# Substitutions in an antibody Fv modelled against a bacterial DUF4404 protein

The target is a bacterial protein of the DUF4404 family, possibly a single domain of it. The site is a largely helical surface rich in charged side chains.

Target sequence: MAGSITVDRLVQELEKLKTQMDAGELKHSEYDQRLSRVIAELRERGIDADRAAITAALDGLLQKGTIVPSVRQHLEKRLGLTS

Starting Fv: VH: QVQLVQSGAEVKKPGSSVKVSCKASGGSDDDHDDGWVRQAPGQGLEWVGSVNHDVDLRNYARKFQGRVTITADKSSNIAYMELTSLRFEDTAVYYCARAELIGKNSNGHVPSTVITVWGQGTTVTVSS VL: QSALTQPPSASGSPGQSVTISCTGTYNNNISRNYVSWYQQHAGKVPKLMIFEGSKRASGVPDRFSGSKSGNTASLTVSGLQAEDEADYYCSSLDVSEAIEVFGGGTKLTVL

The two are predicted to dock like this:
Amino acid sequence: MAGSITVDRLVQELEKLKTQMDAGELKHSEYDQRLSRVIAELRERGIDADRAAITAALDGLLQKGTIVPSVRQHLEKRLGLTS
Amino acid sequence: QVQLVQSGAEVKKPGSSVKVSCKASGGSDDDHDDGWVRQAPGQGLEWVGSVNHDVDLRNYARKFQGRVTITADKSSNIAYMELTSLRFEDTAVYYCARAELIGKNSNGHVPSTVITVWGQGTTVTVSS
Amino acid sequence: QSALTQPPSASGSPGQSVTISCTGTYNNNISRNYVSWYQQHAGKVPKLMIFEGSKRASGVPDRFSGSKSGNTASLTVSGLQAEDEADYYCSSLDVSEAIEVFGGGTKLTVL
Repeated sequence: MAGSITVDRLVQELEKLKTQMDAGELKHSEYDQRLSRVIAELRERGIDADRAAITAALDGLLQKGTIVPSVRQHLEKRLGLTS
Repeated sequence: QVQLVQSGAEVKKPGSSVKVSCKASGGSDDDHDDGWVRQAPGQGLEWVGSVNHDVDLRNYARKFQGRVTITADKSSNIAYMELTSLRFEDTAVYYCARAELIGKNSNGHVPSTVITVWGQGTTVTVSS
Repeated sequence: QSALTQPPSASGSPGQSVTISCTGTYNNNISRNYVSWYQQHAGKVPKLMIFEGSKRASGVPDRFSGSKSGNTASLTVSGLQAEDEADYYCSSLDVSEAIEVFGGGTKLTVL
């Protein structure tokens, strides 16, 4: 199945961050910097074609515990997904 | 309207540290970044770094990494920038700068994060 | 050494139009979509003029306009007035570092 590179990139990065945080391999500041890069890349690339898929992916990540509600809300605000 | 009021001028010796405060009053406290920009005498604007007010997400310009700490206290609406190991080249006016989301009603577009409010500036002089 | 290059100066006579350029480098991921322009009068704090390349901030006269082409953003001041004499800075997002960067600034002189 060909998924959107935007959605795949987002999911991969957030799962990697979770794994590294759980393993104690990532400082809070490093988490912040990498999350910020993901947001910056998505903002510059544009997400109009991927909005529904990104929203569904964030729902799945939240249900899995990969991200917490505050991170999900932050991503929604910064990516213009709130409606 | 939000107003940003900064702490007073500082004179410091090389090798020491400075901590500048920025108190916000008025306006909405919606999602924003507490940013810091400096301007050396006769020079241009230079981004130092920021912290996201809501989730404490910090991001620093590479040249300041390891010497700067930017924090925000939600309960007091005060942001801080601490710069350590001061050098003569750190002599500048340091501005706090609120970066807010704009363009919330842009169909299919990501909102902009732009500096909408500036503090009055804090002069830091590094002199022996 | 800024990743955003501006001419150090620009000038025009009252009533003329002046355009200030802001060009990103090809070696970094400087946003072409999120360019802002700030005006700074001598001794004053900066003020936001343009965001998202072309949108005017609240209260900014429509004689200030922004545009972009390729890797260059431009600020055009038409109907130049004495009060427009100031330093102008472009800024954008460095996507690879996730930080804001400023151009070196352009001193606009009204002749």

All structures and binding outcomes here are computed, with no experimental measurement behind them. Residues are numbered sequentially along each chain, not by an antibody scheme.

Initially, the heavy chain meets target His74, Lys77 and Arg78 and reaches Asp32 and Arg43, while the light chain covers the helix from Ser36 to Glu44. Each design is built on and compared with the current lead, at first the starting Fv.

## Design 1

With heavy-chain D31N/L101I, predicted affinity probably falls. In CDR-H1, neutral Asn31 still rests against target Lys77 but lacks the aspartate's salt bridge to Arg78. In CDR-H3, residue 101 shifts from target Lys77 to Arg78. Other contacts are both gained and lost, so the cause is uncertain. The starting Fv is retained.

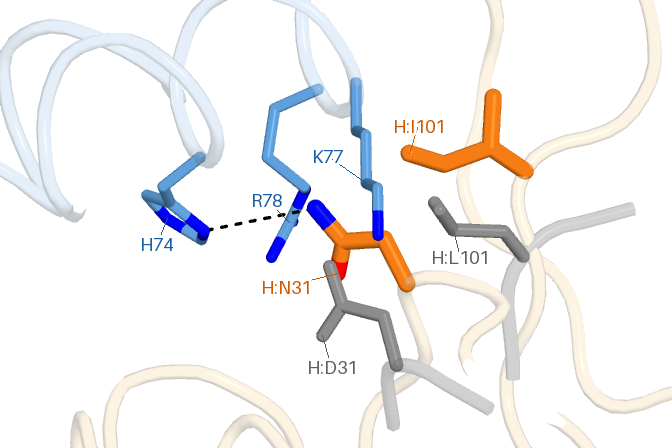
Heavy-chain D31N/L101I near target His74, Lys77 and Arg78, with old side chains gray, new ones orange and target residues blue. Here and below, any dashes link polar atoms that lie close in one sampled model; some don't hold up in repeat predictions, and the text doesn't count them.

## Design 2

Heavy-chain D31W/H109L leaves computed binding about the same. Trp31 lies against target Lys77 and Arg78, and this packing may offset the lost salt bridge. Leu109 in CDR-H3 makes no stable contact where histidine only grazed target Asp48 and Arg51. Some light-chain contacts with target Arg43 and Glu44 disappear. Neither substitution is kept.

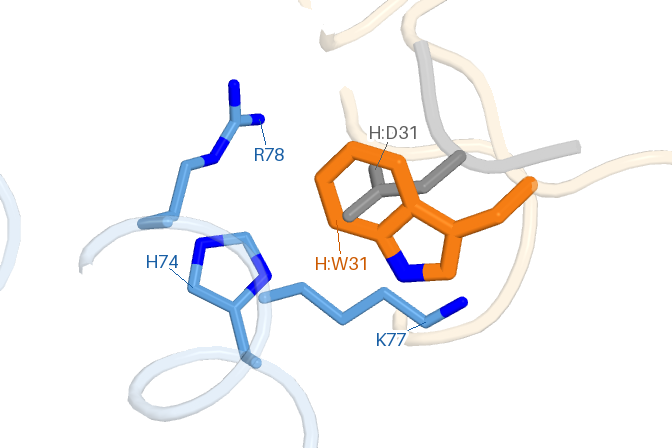
Heavy-chain D31W beside target His74, Lys77 and Arg78.

## Design 3

Heavy-chain L101P/T113E, both in CDR-H3, is computed to be unfavorable and is dropped. Leu101 had packed against target Lys77, and Thr113 had hydrogen-bonded to Arg78. Glutamate might be expected to pair with that arginine, but the complex cannot be modelled reliably, so no such pairing can be confirmed.

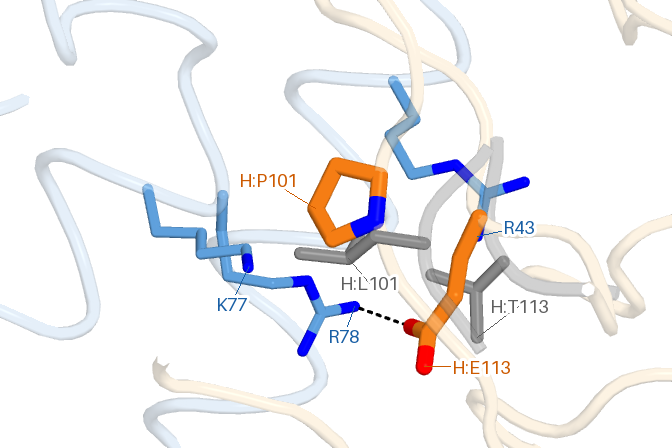
Heavy-chain L101P/T113E with target Arg43, Lys77 and Arg78.

## Design 4

Predicted affinity falls with heavy-chain L101I/T113K, and the current lead stands. No dependable pose emerges. Lysine would put a positive charge where threonine bonded to target Arg78, so repulsion is plausible, although the opposite charge fared no better in design 3.

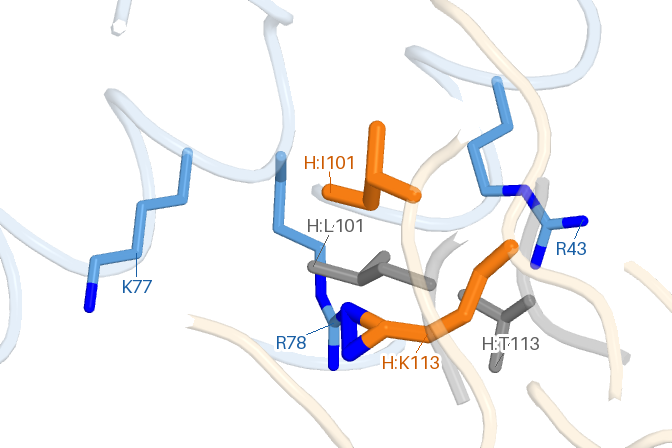
Heavy-chain L101I/T113K with target Arg43, Lys77 and Arg78.

## Design 5

Heavy-chain H32Y/R58N/T113K sends computed binding sharply down and is discarded. His32 in CDR-H1 had only brushed target Arg78, while Arg58 in CDR-H2 bonded to target Asp32 through its backbone. The binding mode becomes uncertain. Lys113 recurs in an unfavorable design, but its share of the loss is unknown.

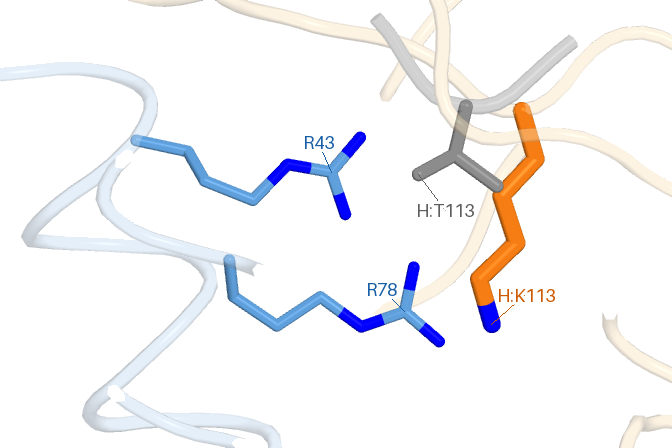
Heavy-chain T113K near target Arg43 and Arg78.

## Design 6

Light-chain N33P/S96N is computed to be unfavorable and is not retained. Asn33 in CDR-L1 had hydrogen-bonded to the side chain and backbone of target Glu44, and Ser96 in CDR-L3 made a backbone bond to Arg37. The new pose is unresolved, but proline has no hydrogen-bond donor to replace the asparagine's.

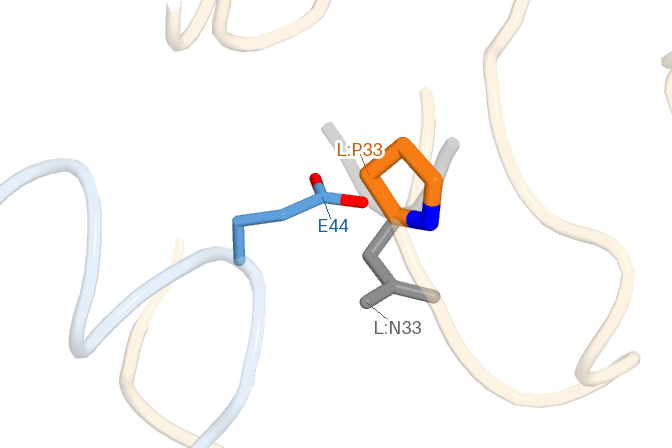
Light-chain N33P beside target Glu44.

## Design 7

Heavy-chain D31Q with light-chain A98L makes predicted affinity fall steeply, and both are dropped. Glutamine removes the charge that paired with target Arg78, a loss tolerated in design 2. Ala98 in CDR-L3 had fitted against target Ser36 and Arg37, where leucine may be too bulky. Without a trustworthy pose, crowding remains an inference.

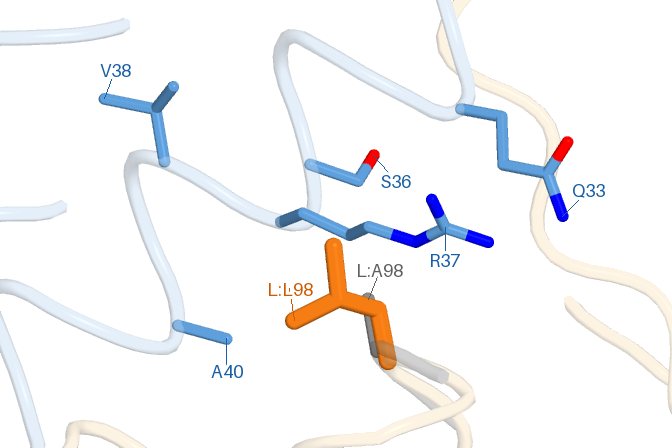
Light-chain A98L, superimposed on the earlier pose, near target Gln33, Ser36, Arg37 and Ala40.

## Design 8

Computed binding goes down with heavy-chain L101P/T113E plus light-chain R32L, leaving the current lead in place. This repeats design 3 and also replaces a CDR-L1 arginine whose backbone bonded to target Glu44. The complex is again poorly defined, and the added leucine brings no evident rescue.

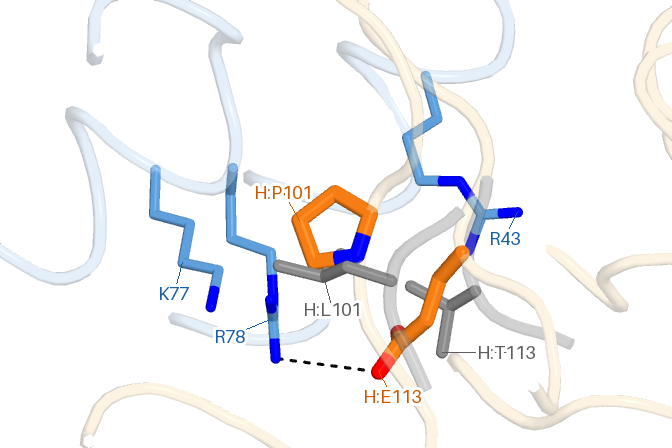
Heavy-chain L101P/T113E with target Arg43, Lys77 and Arg78.

## Design 9

With heavy-chain G108T/T113Y in CDR-H3, predicted affinity rises, and this design becomes the current lead. Tyr113 packs against target Arg78 in place of the threonine's hydrogen bond. An uncharged aromatic ring suits the flat guanidinium group of arginine, which may explain the gain, though neither substitution is tested alone.

Thr108 only skims target Asp48, giving up the glycine's backbone bond to Arg51. Heavy-chain Leu101 also leaves target Lys77, and light-chain Asn33 loses its bonds to Glu44.

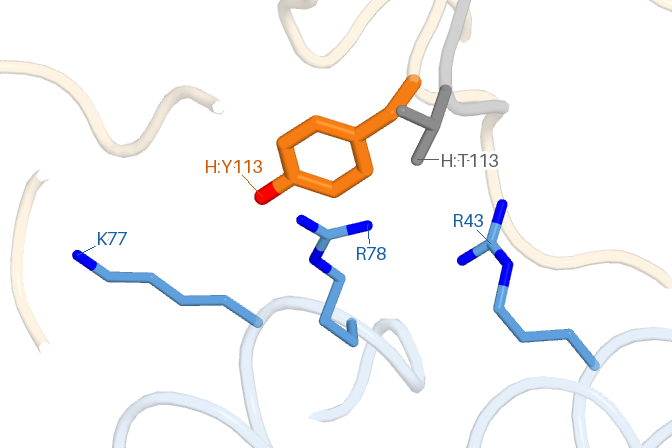
Heavy-chain T113Y with target Arg43, Lys77 and Arg78.

## Design 10

Heavy-chain L57D/S106Y is computed to be strongly unfavorable and is set aside. Leu57 in CDR-H2 had nestled against target Asp32, Leu35 and His74; aspartate would remove that nonpolar surface and face a like charge. Ser106 in CDR-H3 had a backbone bond to target Arg51, and tyrosine adds considerable bulk. No reliable pose separates these effects.

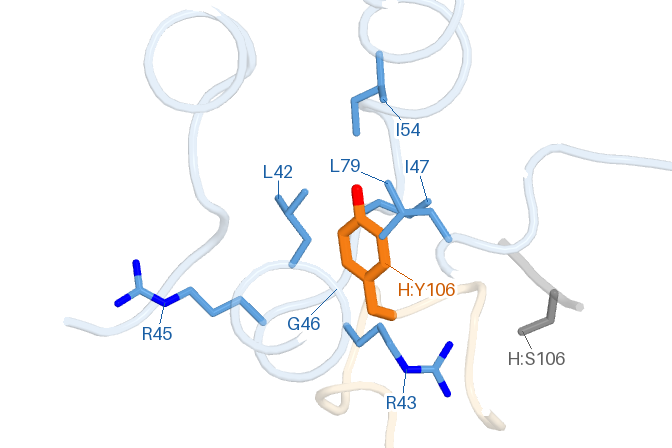
Heavy-chain S106Y, overlaid on the earlier pose, near target Leu42, Arg43, Ile47 and Leu79.

## Design 11

For heavy-chain R58H/N105Q with light-chain E97K, computed binding goes far down, and the current lead is unchanged. His58 loses the backbone bond to target Asp32 and only grazes Asp32 and Ser36. Gln105 in CDR-H3 keeps its packing on target Gly80 and adds hydrogen bonds to the backbone of Gly80 and Thr82. Light-chain residue 97 has no stable contact before or after. These contacts do not readily explain so large a loss.

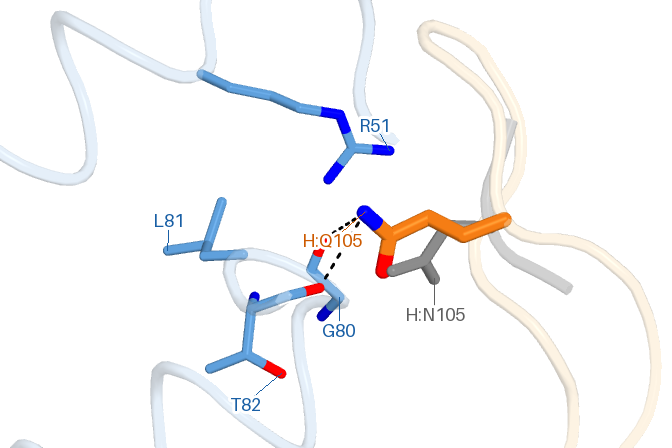
Heavy-chain N105Q near target Arg51, Gly80, Leu81 and Thr82.

## Design 12

Predicted affinity falls markedly for heavy-chain D33I/H109Q with light-chain V95L, so none is kept. Isoleucine cannot reproduce the salt bridge from Asp33 in CDR-H1 to target Arg78. Val95 in CDR-L3 had sat against target Ala40, Glu41 and Glu44, where leucine may fit poorly, while His109 scarcely reached Arg51. The pose is too uncertain to apportion the loss.

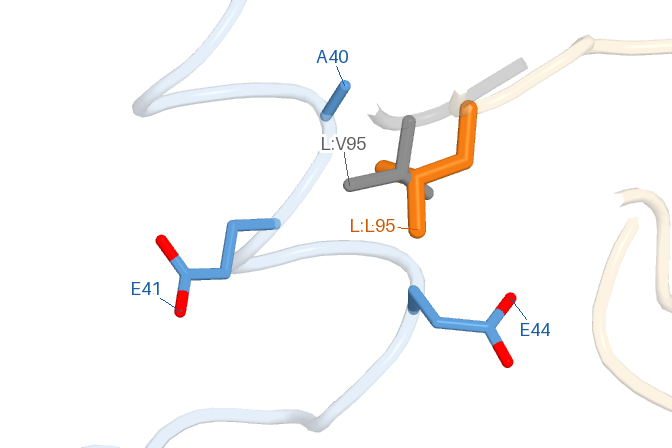
Light-chain V95L with target Ala40, Glu41 and Glu44.

## Design 13

Heavy-chain S112W with light-chain S31R is computed to be highly unfavorable and is discarded. Ser112 in CDR-H3 had lightly touched target Arg43, and Ser31 in CDR-L1 hydrogen-bonded to Glu44. Both replacements are much larger and may not fit, but no well-defined complex is available to show this.

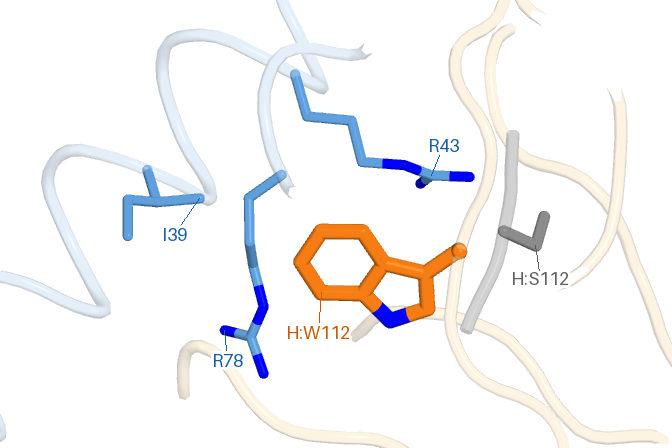
Heavy-chain S112W near target Ile39, Arg43 and Arg78.

## Design 14

Light-chain R32L/Y34E/S96K drives computed binding far down, and the current lead stays. Arg32 had hydrogen-bonded to target Glu44 and the Arg45 backbone, Tyr34 in CDR-L1 packed against Arg43, and Ser96 made a backbone bond to Arg37. The Fv can no longer be placed reliably. Losing the ring at Arg43 and adding a positive charge near Arg37 may both contribute.

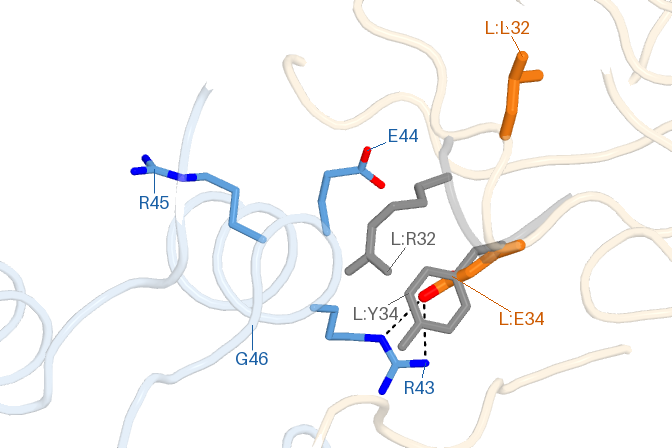
Light-chain R32L/Y34E with target Arg43, Glu44, Arg45 and Gly46.

## Design 15

Heavy-chain R58K/L101P/K104R is computed to be favorable and becomes the current lead. Lys58 preserves the backbone bond to target Asp32. Arg104 in CDR-H3 forms a salt bridge with target Asp48 where lysine had no stable contact, a plausible source of the gain despite the nearby positive charge of Arg51.

Residue 101 has no stable contact before or after; proline's tolerance here casts suspicion on Glu113 in designs 3 and 8. Elsewhere, heavy-chain Tyr113 adds packing against target Arg43 and framework Gln65 bonds to Gln33, while heavy-chain Asn105 leaves Gly80 and light-chain Leu93 leaves Ala40. No single substitution can be credited.

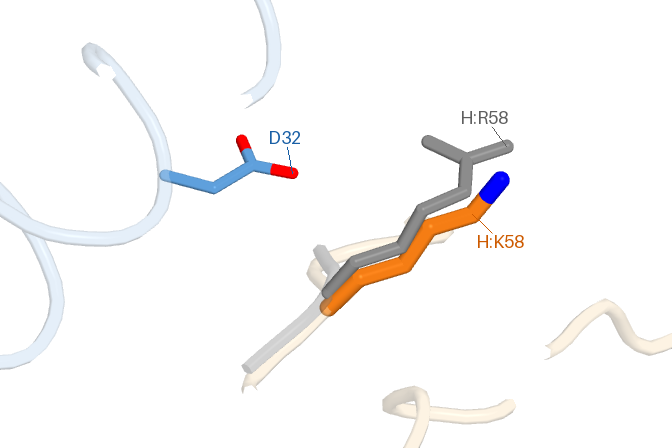
Heavy-chain R58K beside target Asp32.

## Design 16

With heavy-chain N107R and light-chain Y34E, predicted affinity falls, and both are dropped. Residue 107 in CDR-H3 gains a hydrogen bond to the target Glu44 backbone. However, Glu34 loses the tyrosine's packing and backbone-directed bond at Arg43 and forms no salt bridge, suggesting that the ring serves better than an opposite charge. Heavy-chain contacts also shift, with Leu57 and Lys58 releasing target Asp32.

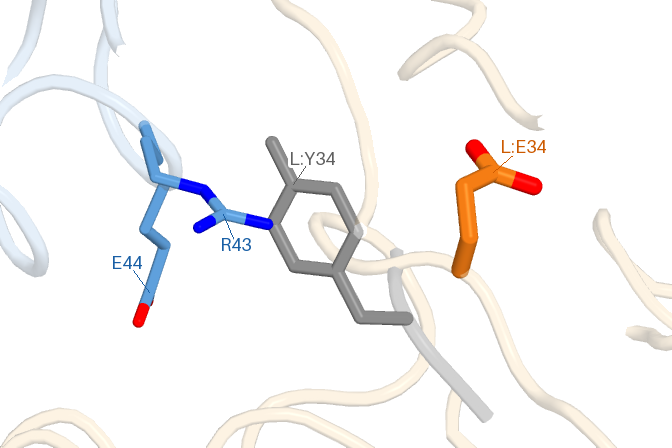
Light-chain Y34E near target Arg43 and Glu44.

## Design 17

Computed binding goes down for heavy-chain D56P with light-chain R32K, and the current lead is retained. Pro56 in CDR-H2, like the aspartate, only brushes target Asp32. Lys32 gains a backbone bond to target Glu44, which arginine had merely grazed, while light-chain Ser96 loses its bond to Arg37. This exchange does not clearly account for the decline.

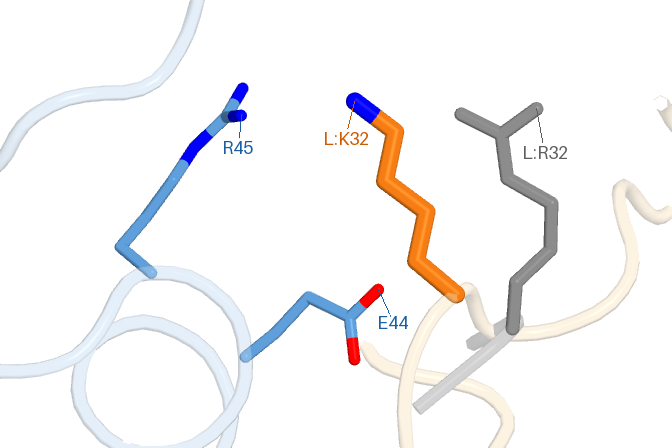
Light-chain R32K with target Glu44 and Arg45.

## Design 18

Heavy-chain T108L/Y113E is computed to be very unfavorable and is not kept. In the current lead, Thr108 packs against target Arg43 and Glu44, and Tyr113 against Arg43 and Arg78. The variant has no reliable pose. Leucine may crowd the loop, and glutamate removes the aromatic surface meeting both arginines.

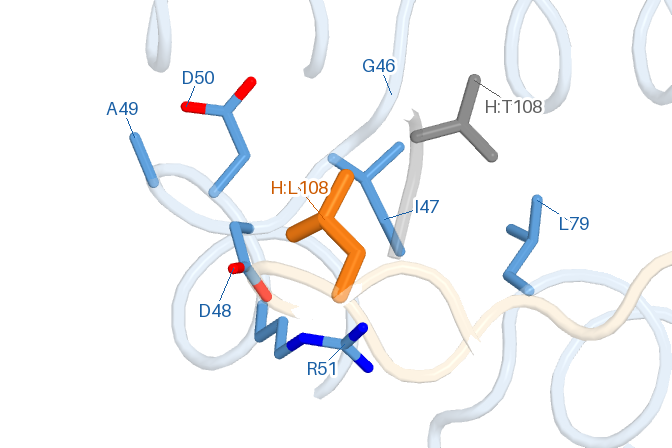
Heavy-chain T108L, placed on the earlier pose, near target Gly46, Ile47, Asp48 and Arg51.

## The final design and what the target favors

Design 15 is the best overall, carrying heavy-chain R58K/L101P/K104R/G108T/T113Y and an unchanged light chain. Its predicted affinity is far above that of the starting Fv, and its interface is modelled with confidence.

Final Fv: VH: QVQLVQSGAEVKKPGSSVKVSCKASGGSDDDHDDGWVRQAPGQGLEWVGSVNHDVDLKNYARKFQGRVTITADKSSNIAYMELTSLRFEDTAVYYCARAEPIGRNSNTHVPSYVITVWGQGTTVTVSS VL: QSALTQPPSASGSPGQSVTISCTGTYNNNISRNYVSWYQQHAGKVPKLMIFEGSKRASGVPDRFSGSKSGNTASLTVSGLQAEDEADYYCSSLDVSEAIEVFGGGTKLTVL

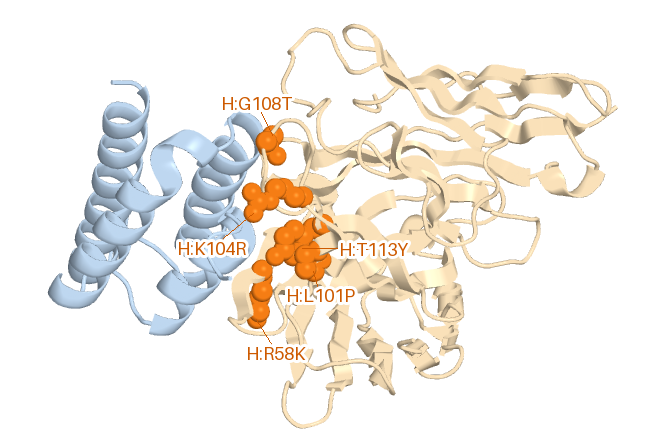
The final complex, with the target pale blue, the binder pale orange and side chains differing from the start as orange spheres.

The predictions favor aromatic packing against the target's arginines: heavy-chain Tyr113 on Arg43 and Arg78, and light-chain Tyr34 on Arg43. They favor complementary charge elsewhere, with heavy-chain Asp33, Asp54 and Arg104 meeting target Arg78, Lys77 and Asp48, respectively, and light-chain Glu97 meeting Arg37.

Nonpolar heavy-chain residues complete the modelled fit: Val55 at target Ser70 and His74, Leu57 at Asp32 and Leu35, and Val110 at Arg43, Ile47 and Leu79. The light chain offers compact Val95 and Ala98 to the target helix, and small polar Ser31 and Asn33 to Glu44. Both favorable steps preserve the backbone bond from heavy-chain 58 to target Asp32.

The predictions disfavor lysine or glutamate at heavy-chain 113, aspartate at heavy-chain 57, glutamate at light-chain 34, and added bulk at heavy-chain 106 and 112 or light-chain 31, 95 and 98. Each was tried only alongside other substitutions, so these cautions remain inferences.